How does a small protein grip a surface that mixes charged groups with aromatic rings and short polar side chains? Nonpolar atoms benefit from being covered, while polar groups pay for losing water unless they find new partners. This is the problem posed by the target, a DUF3558 domain-containing protein from Streptomyces.

Target sequence: MSDARGESRQSGSDTVLDAEALRKALPDLQSMPVGWKSGLTQLKAREVPREKRCSKNGDGPEGCWWHWSTGTVQYRAPGDSGAVNWDLLACPGREVASRAFKNRKKNGAIGAAEVSMRRAGDESVAYADPRAPYAGPRITMTVRVGTVIAVLTYQDSDKDPNSAQVLESLAQMQAKRLRQAELGQVPTAKAG

Starting 63-residue minibinder: MKLYRIDNMFFDDKDNLVVKARTDKGDHLRIYLDLDKGEITVKSKGKASEEVKKAAREFARGM

Structure prediction before any mutation:
């Protein structure tokens, strides 16, 4: 897979983001609202080894991976009012990403209540888990933008009565950044 | 048992992607994705069966 920015205009409708593109799509601290701070997980993205990747259709040898790159970061909300974790999973095609979204939607529904939020990206869903016995309450929003799955989790969500609204705003920002990356642009969207 | 909720994901000091997940029966799993070798291993806090661990590896590949 060559430069994902170059492929967005030339090779077809499915732009696949590599680890460098994911790193740029993840928000930096300047993209966060005022008062947010670095969390325990620093911004990082990695490639899956090429020989372990499933094809663009999700086929391949037993044990192949549906995503080709992944990235994470955590930021802490002002006033020690929780934290948000970002997980980006870059899939090799839109159909593989749609399957991954459906799997996460199915898994997210277990033991959790769906939260009404404005849709982000091409499809999205949010779940609140007020009874996470080992991790505290949380709200998780899963978003698909093209070939990428973004998962944002507001941890300790009961510490901020506006946590759902904050998560919604952050998910909109993340979806815009992923769309910019899909178009071969340097992501610039910020939360606000 | 094919349904897993992800609690957290992060890179550890060996540069593995670590996925903390729960099963619908309350098992707590750590799934280690070795991005250098492309291998997945699963550890549990409880007595999760080998069938549960095998399913967790399949889940992690398609997360």
């Amino acid at each position: 897979m060559s430069d994902a920015r170059g492929e967005s205009r030339q090779s077809g409708s499915d732009t696949v983001l590599d680890a460098e593109a994911l790193r740029k799509a993840l928000p930096d601290l300047q993209s966060m609202p005022v008062g947010w701070k670095s969390g325990l997980t620093q911004l990082k993205a990695r490639e899956v080894p090429r020989e372990k990747r499933c094809s663009k259709n999700g086929d391949g040898p037993e044990g192949c991976w549906w995503h080709w790159s992944t990235g994470t970061v955590q930021y802490r909300a002002p006033g020690d009012s929780g934290a948000v974790n970002w997980d980006l999973l870059a899939c090799p095609g839109r159909e593989v990403a749609s399957r991954a979204f459906k799997n996460r939607k199915k898994n997210g529904a277990i033991g959790a209540a769906e939260v009404s939020m404005r849709r982000a990206g091409d499809e999205s869903v949010a779940y609140a888990d007020p009874r996470a016995p080992y991790a505290g309450p949380r709200i998780t929003m899963t978003v698909r933008v093209g070939t990428v799955i973004a998962v944002l989790t507001y941890q300790d969500s009961d510490k901020d009565p506006n946590s759902a609204q904050v998560l919604e705003s952050l998910a909109q920002m993340q979806a815009k950044r992923l769309r910019q990356a899909e178009l071969g642009q340097v992501p610039t969207a910020k939360a606000g | 048992m094919k349904l897993y909720r992800i609690d957290n994901m992060f890179f550890d000091d060996k540069d593995n992607l670590v996925v903390k997940a729960r099963t619908d029966k309350g098992d707590h799993l750590r799934i280690y994705l070795d991005l250098d070798k492309g291998e997945i291993t699963v550890k549990s806090k409880g007595k999760a069966s080998e069938e549960v661990k095998k399913a967790a590896r399949e889940f992690a590949r398609g997360m």

All structures here are predicted, and every binding outcome is computed from their interfaces, not measured.

Each variant carries substitutions in the binder and is compared with the reference, the best design so far, beginning with the starting design.

## Variant 1: Ile40Phe

Ile40Phe gives a predicted loss. Isoleucine, on the binder's fourth strand, rests against target Trp65, whereas phenylalanine finds no steady partner. Binder Arg61 also loses contact with Trp65, suggesting that the larger ring disturbs the fit around the tryptophan.

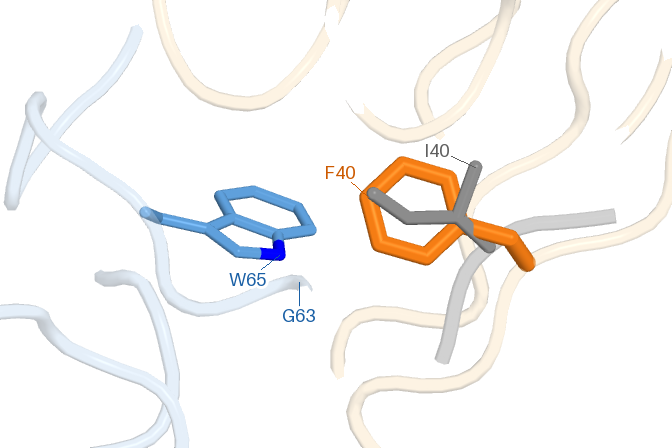
Ile40Phe, with the old side chain in gray, the new one in orange, and target Gly63 and Trp65 in blue. Only one of the repeated predictions is pictured each time, with dashes for its possible hydrogen bonds; the discussion ignores those that don't recur across predictions.

## Variant 2: Gly38Ala

Gly38Ala leaves predicted binding about level and is not kept. This fourth-strand glycine only grazes target Pro49, Lys52 and Trp65; alanine meets them more fully and forms a backbone hydrogen bond to Lys52. Changes elsewhere may offset this, including a lost hydrogen bond from binder Arg5 to target Ile110.

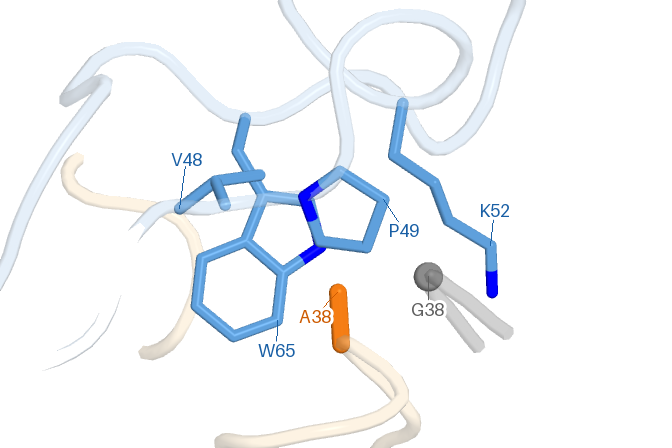
Gly38Ala beside target Val48, Pro49, Lys52 and Trp65.

## Variant 3: Arg61Ser

A predicted loss follows Arg61Ser, in the binder's helix. Arginine lies along target Gly63, Cys64 and Trp65. Serine preserves the backbone pairing with target Trp66 but trades packing against Cys64 for a hydrogen bond, while binder Met63 loses its bond to target Arg104. The longer side chain probably covers this target loop better.

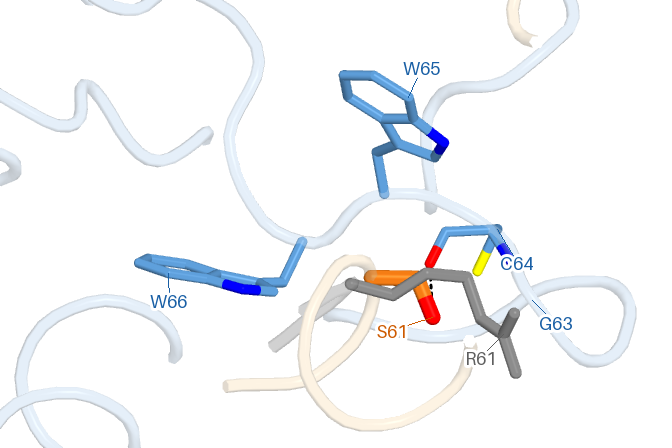
Arg61Ser with target Gly63, Cys64, Trp65 and Trp66.

## Variant 4: Phe11Tyr

Phe11Tyr brings a predicted loss. From the binder's first strand, phenylalanine touches target Lys44, Arg46, Thr70 and Thr72. Tyrosine retains only Thr72 and adds a hydrogen bond to target Asp87. Accommodating the hydroxyl appears to cost more in packing than the bond returns.

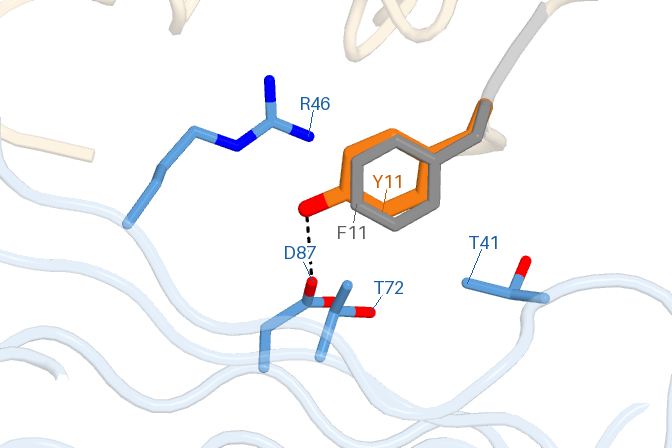
Phe11Tyr near target Arg46, Thr72 and Asp87, with the old binder laid onto the new pose.

## Variant 5: His28Arg

His28Arg yields a predicted gain and becomes the reference. On the binder's third strand, both side chains lie against target Tyr134. Arginine's positive charge can interact favorably with an aromatic ring, but the unchanged contacts do not establish the cause.

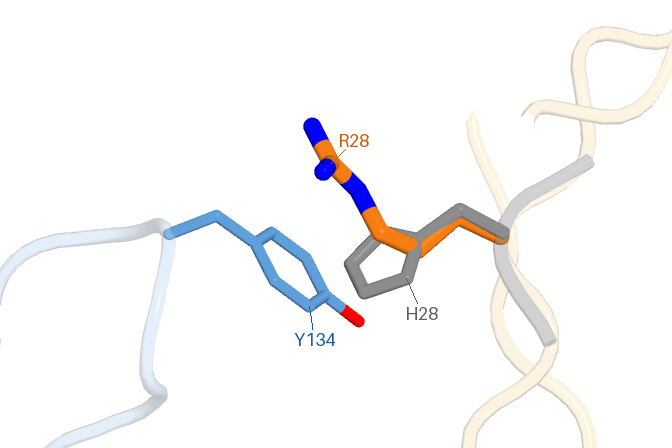
His28Arg next to target Tyr134.

## Variant 6: Phe11Arg, Leu17Ala, Arg22Glu, Leu33Ile

Together, Phe11Arg, Leu17Ala, Arg22Glu and Leu33Ile cause a large predicted loss, and the binder cannot be placed reliably. In the reference, these strand residues meet target Lys44 and Arg46 (Phe11), Thr70 (Leu17), Asp129 (Arg22) and Trp65 (Leu33). The new Arg11 and Glu22 would both face like charges, a plausible penalty, though no substitution can be singled out.

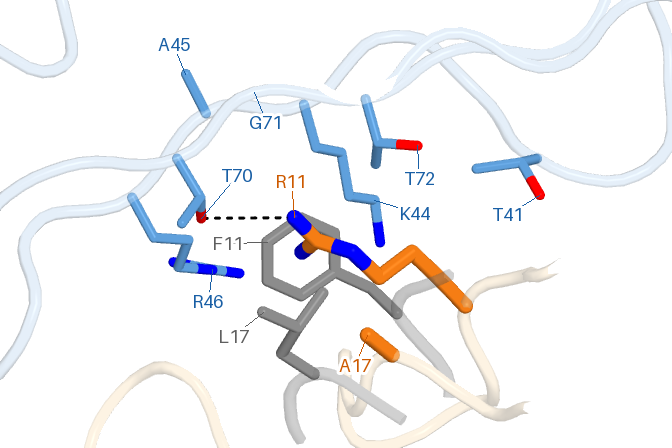
Phe11Arg and Leu17Ala with target Lys44, Arg46, Thr70 and Thr72.

## Variant 7: Gly38Asn

With Gly38Asn, the predicted loss is large. Glycine's backbone hydrogen bond to target Lys52 gives way to packing there and a hydrogen bond to target Trp65. Meanwhile, binder Arg61 loses its backbone pairing with target Trp66. Since alanine is tolerated, asparagine's extra size or polarity may be what unsettles this region.

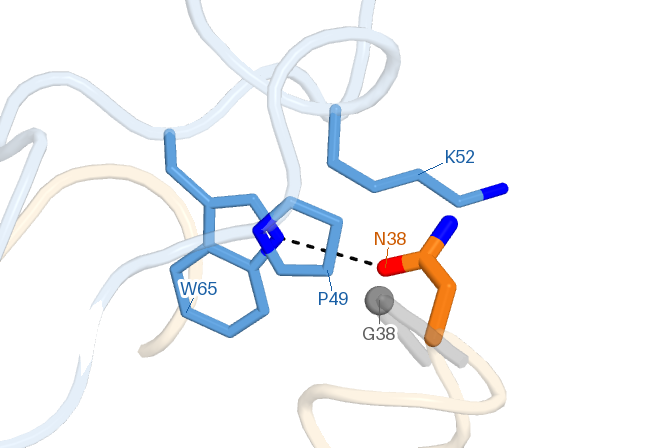
Gly38Asn among target Pro49, Lys52 and Trp65.

## Variant 8: Asp7Asn, Arg28Glu, Leu33Asn, Arg61Tyr

Combining Asp7Asn, Arg28Glu, Leu33Asn and Arg61Tyr produces a large predicted loss. Binder positions 7 and 61 lose their backbone hydrogen bonds to target Arg138 and Trp66, respectively, and Glu28 only brushes target Tyr134. Binder Asn33 still meets target Trp65, but with a polar side chain. Any of these changes could contribute.

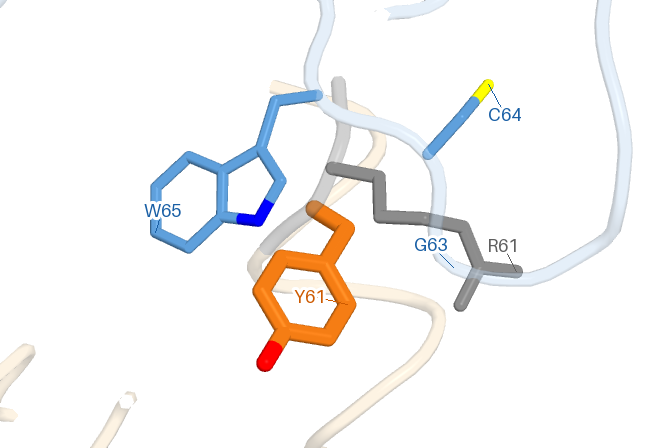
Arg61Tyr alongside target Gly63, Cys64 and Trp65.

## Variant 9: Gly62Gln

Gly62Gln gives a predicted gain and joins Arg28 in the reference. At the end of the binder's helix, glycine scarcely reaches target Trp66, Ala100 and Asn103. Glutamine settles against Trp66, and binder Phe11 regains contact with target Thr70. Covering the tryptophan probably helps, as may glutamine's greater preference for helices.

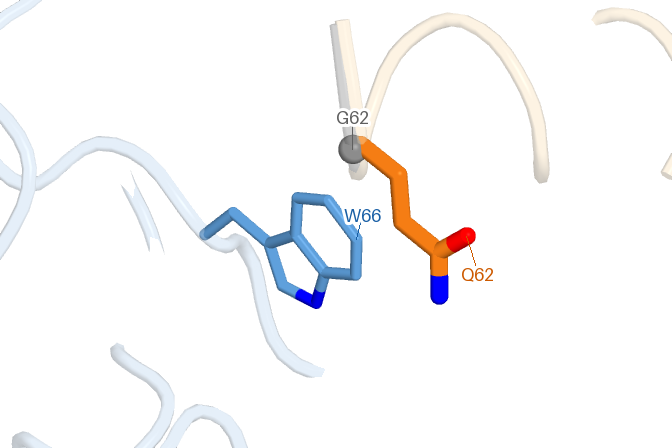
Gly62Gln beside target Trp66.

## Variant 10: Phe11Asn

A large predicted loss comes with Phe11Asn. The ring's contacts with target Lys44, Arg46, Thr70 and Thr72 shrink to a hydrogen bond with Thr72. Although charged or polar, these residues offer carbon chains and methyl groups, which seem to suit a broad nonpolar partner better than a small amide.

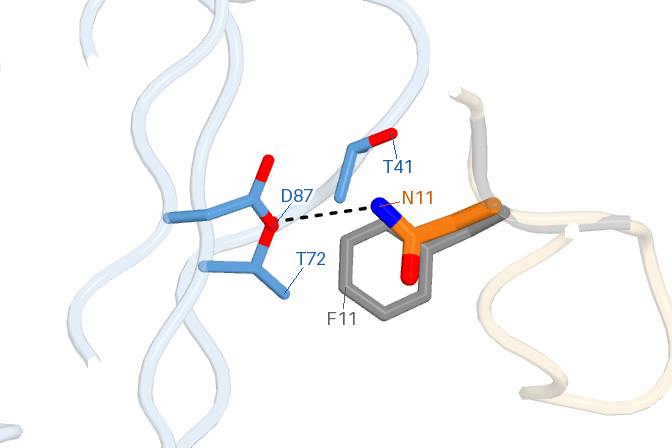
Phe11Asn near target Thr41, Thr72 and Asp87, with the old binder overlaid on the new pose.

## Variant 11: Asp7Phe, Leu33His, Leu35Tyr, Asp36Leu

Asp7Phe, Leu33His, Leu35Tyr and Asp36Leu add up to a large predicted loss, with no dependable bound arrangement. In the reference, binder Asp7 bonds through its backbone to target Arg138, both leucines touch target Trp65, and Asp36 forms a salt bridge with target Arg46. Removing that charge pair and adding polarity beside the tryptophan may both hurt, but their effects cannot be separated.

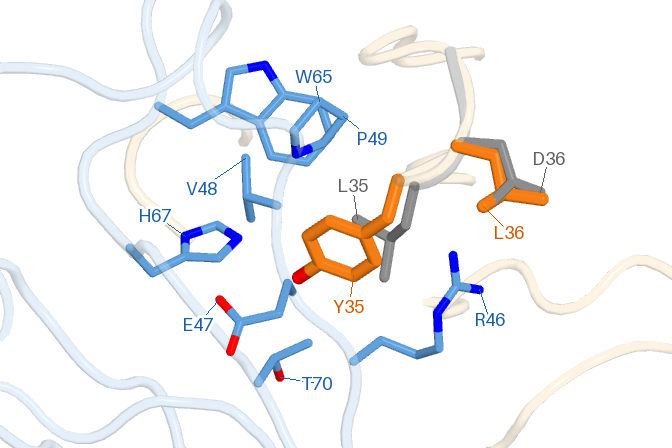
Leu35Tyr and Asp36Leu, laid onto the earlier design's pose, near target Arg46, Val48 and Trp65.

## Variant 12: Asn8His, Asp12Asn, Leu35Phe, Gly38Asn

The set Asn8His, Asp12Asn, Leu35Phe and Gly38Asn results in a predicted loss. Binder position 8 keeps its hydrogen bond to target Asn85, and position 12 has no steady contact either way. Phe35 stays on target Trp65 but exchanges target Arg46 for Val48. Asn38 adds hydrogen bonds to target Gly63 and Trp65, while binder Asp7 loses its bond to target Arg138. Gly38Asn is a suspect, given its result alone.

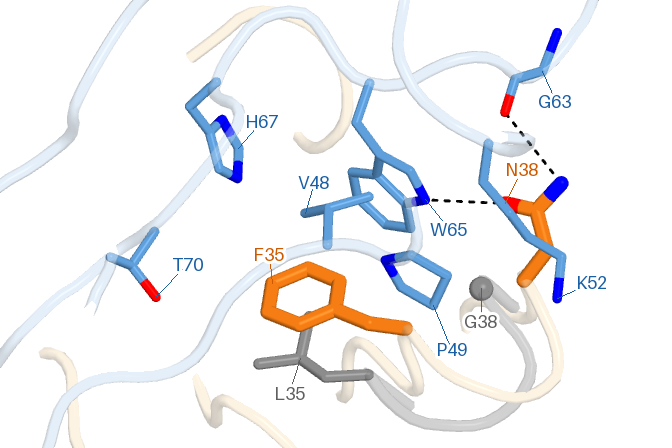
Leu35Phe and Gly38Asn with target Val48, Lys52, Gly63 and Trp65.

## Variant 13: Lys47Pro

Predicted binding is essentially unchanged by Lys47Pro, so the reference stays. Neither residue steadily engages the target, which may explain why this binder loop accepts a rigid proline without benefiting.

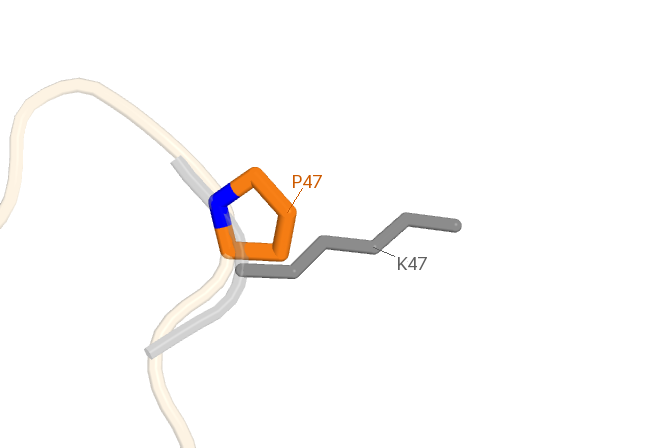
Lys47Pro, with no target residue close enough to be drawn.

## Variant 14: Leu17Asn

Leu17Asn leads to a large predicted loss and leaves the binder's placement uncertain. Leucine, on the second strand, sits against target Thr70, as binder Phe11 does. Asparagine is similar in size but polar, suggesting that this shared patch needs nonpolar cover.

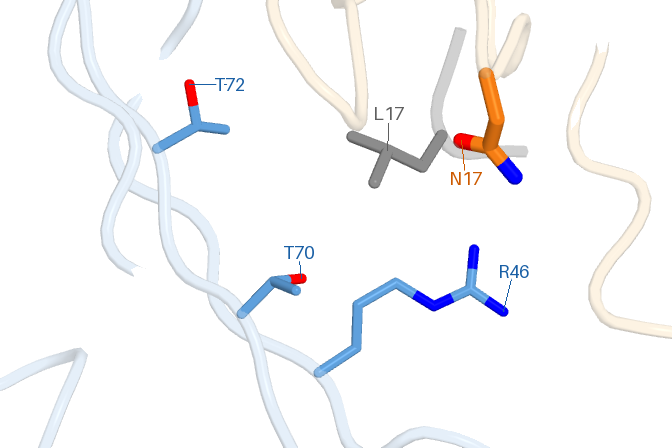
Leu17Asn with target Arg46, Thr70 and Thr72.

## Variant 15: Asp7Glu, Met9Trp, Asp36Ile, Arg61Gln

For Asp7Glu, Met9Trp, Asp36Ile and Arg61Gln together, the result is a large predicted loss without a trustworthy complex. The original residues contact target Arg138, Asp87, Arg46 and the loop around Trp65, respectively. Isoleucine cannot supply the salt bridge to Arg46 and tryptophan may crowd the first strand, but the cause remains unresolved.

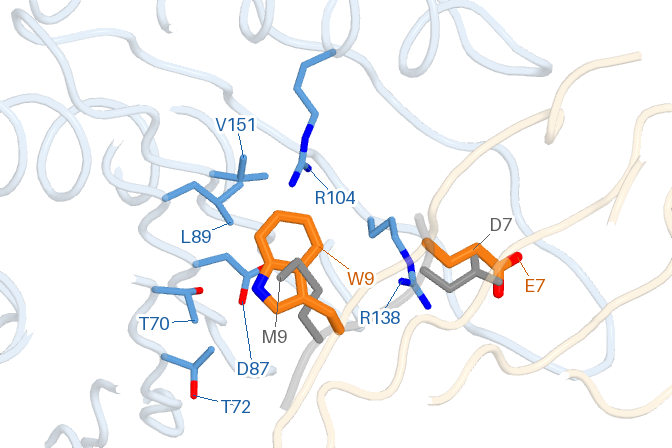
Met9Trp and Asp7Glu, overlaid on the earlier design's pose, near target Asp87, Leu89 and Arg138.

## Variant 16: Phe11Pro

Phe11Pro incurs a large predicted loss. Proline touches target Thr41 instead of Lys44, Arg46, Thr70 and Thr72, and binder Leu17 also parts from Thr70. Besides lacking the aromatic surface, proline has no backbone NH and may distort the strand.

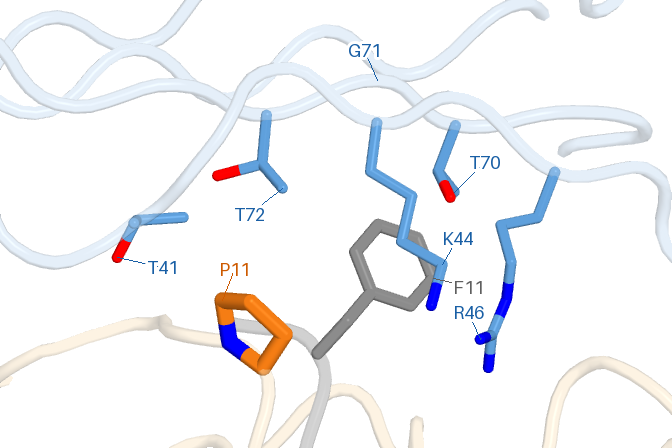
Phe11Pro among target Thr41, Lys44, Arg46, Thr70 and Thr72.

## Variant 17: Asp34Ile

Asp34Ile shows a large predicted loss, with no reliable docking position. The aspartate only skims target Trp65, so contacts do not explain the result. It ends the binder's third strand and might support the following turn, as aspartates often do.

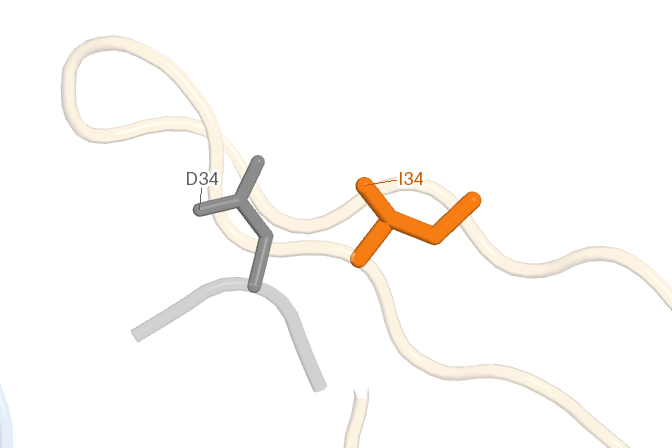
Asp34Ile laid onto the earlier design's pose, with no target residue near enough to be drawn.

## Variant 18: Tyr4Phe, Thr23Ser, Asp24Asn, Leu35Phe

Tyr4Phe, Thr23Ser, Asp24Asn and Leu35Phe deliver a predicted gain, and all are kept. Binder position 4 retains its backbone hydrogen bond to target Asn107, position 23 still has no steady contact, and Asn24 just reaches target Ile110.

In the binder's loop, Phe35 keeps leucine's contacts with target Arg46 and Trp65 and extends to Glu47, Val48 and Thr70. Binder Ile6 and Gly38 gain backbone hydrogen bonds to target Arg138 and Trp65, respectively. Against this, binder Arg22 loses its salt bridge with target Asp129, and binder Arg5 nears the like charge of Arg138. The ring's wider coverage is a plausible contributor, but Leu35Phe is never tested alone and also appears in the unfavorable variant 12.

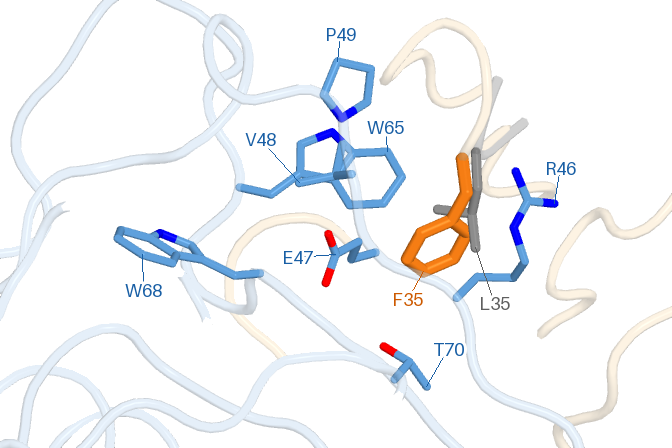
Leu35Phe with target Arg46, Glu47, Val48, Trp65 and Thr70.

## What this target wants

Variant 18 is the best overall, with a large predicted gain over the start and a confidently modelled interface. It carries Tyr4Phe, Thr23Ser, Asp24Asn, His28Arg, Leu35Phe and Gly62Gln.

Final sequence: MKLFRIDNMFFDDKDNLVVKARSNKGDRLRIYLDFDKGEITVKSKGKASEEVKKAAREFARQM

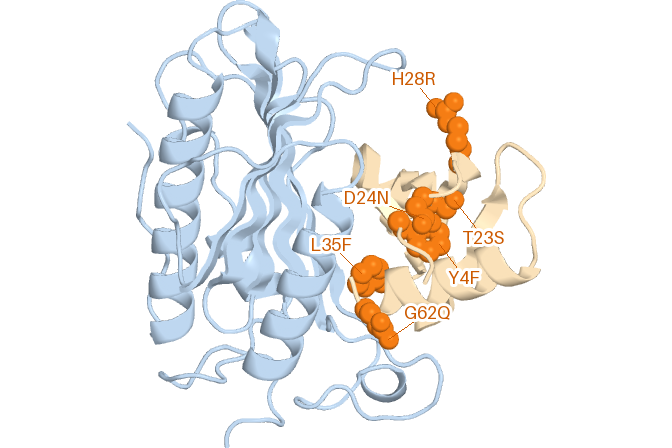
The final complex, with the target in pale blue, the binder in pale orange, and side chains that differ from the start as orange spheres.

The predictions favor nonpolar cover from binder Phe11 and Leu17 around target Thr70, and from binder Leu33, Phe35 and Ile40 around target Trp65. They also favor long polar side chains against the target's aromatic rings: binder Arg61 at Trp65, Gln62 at Trp66 and Arg28 near Tyr134, although that last contact does not persist in the final model. Binder Asp15 and Asp36 complement the positive patch at target Lys44 and Arg46, while the first strand's backbone bonds to target Asn107 and Arg138.

The same predictions argue for keeping binder position 38 small and retaining Asp34. They disfavor tyrosine, asparagine or proline at position 11, asparagine at 17, phenylalanine at 40 and serine at 61. On this surface, they repeatedly prefer existing packing to a new hydrogen bond gained at its expense.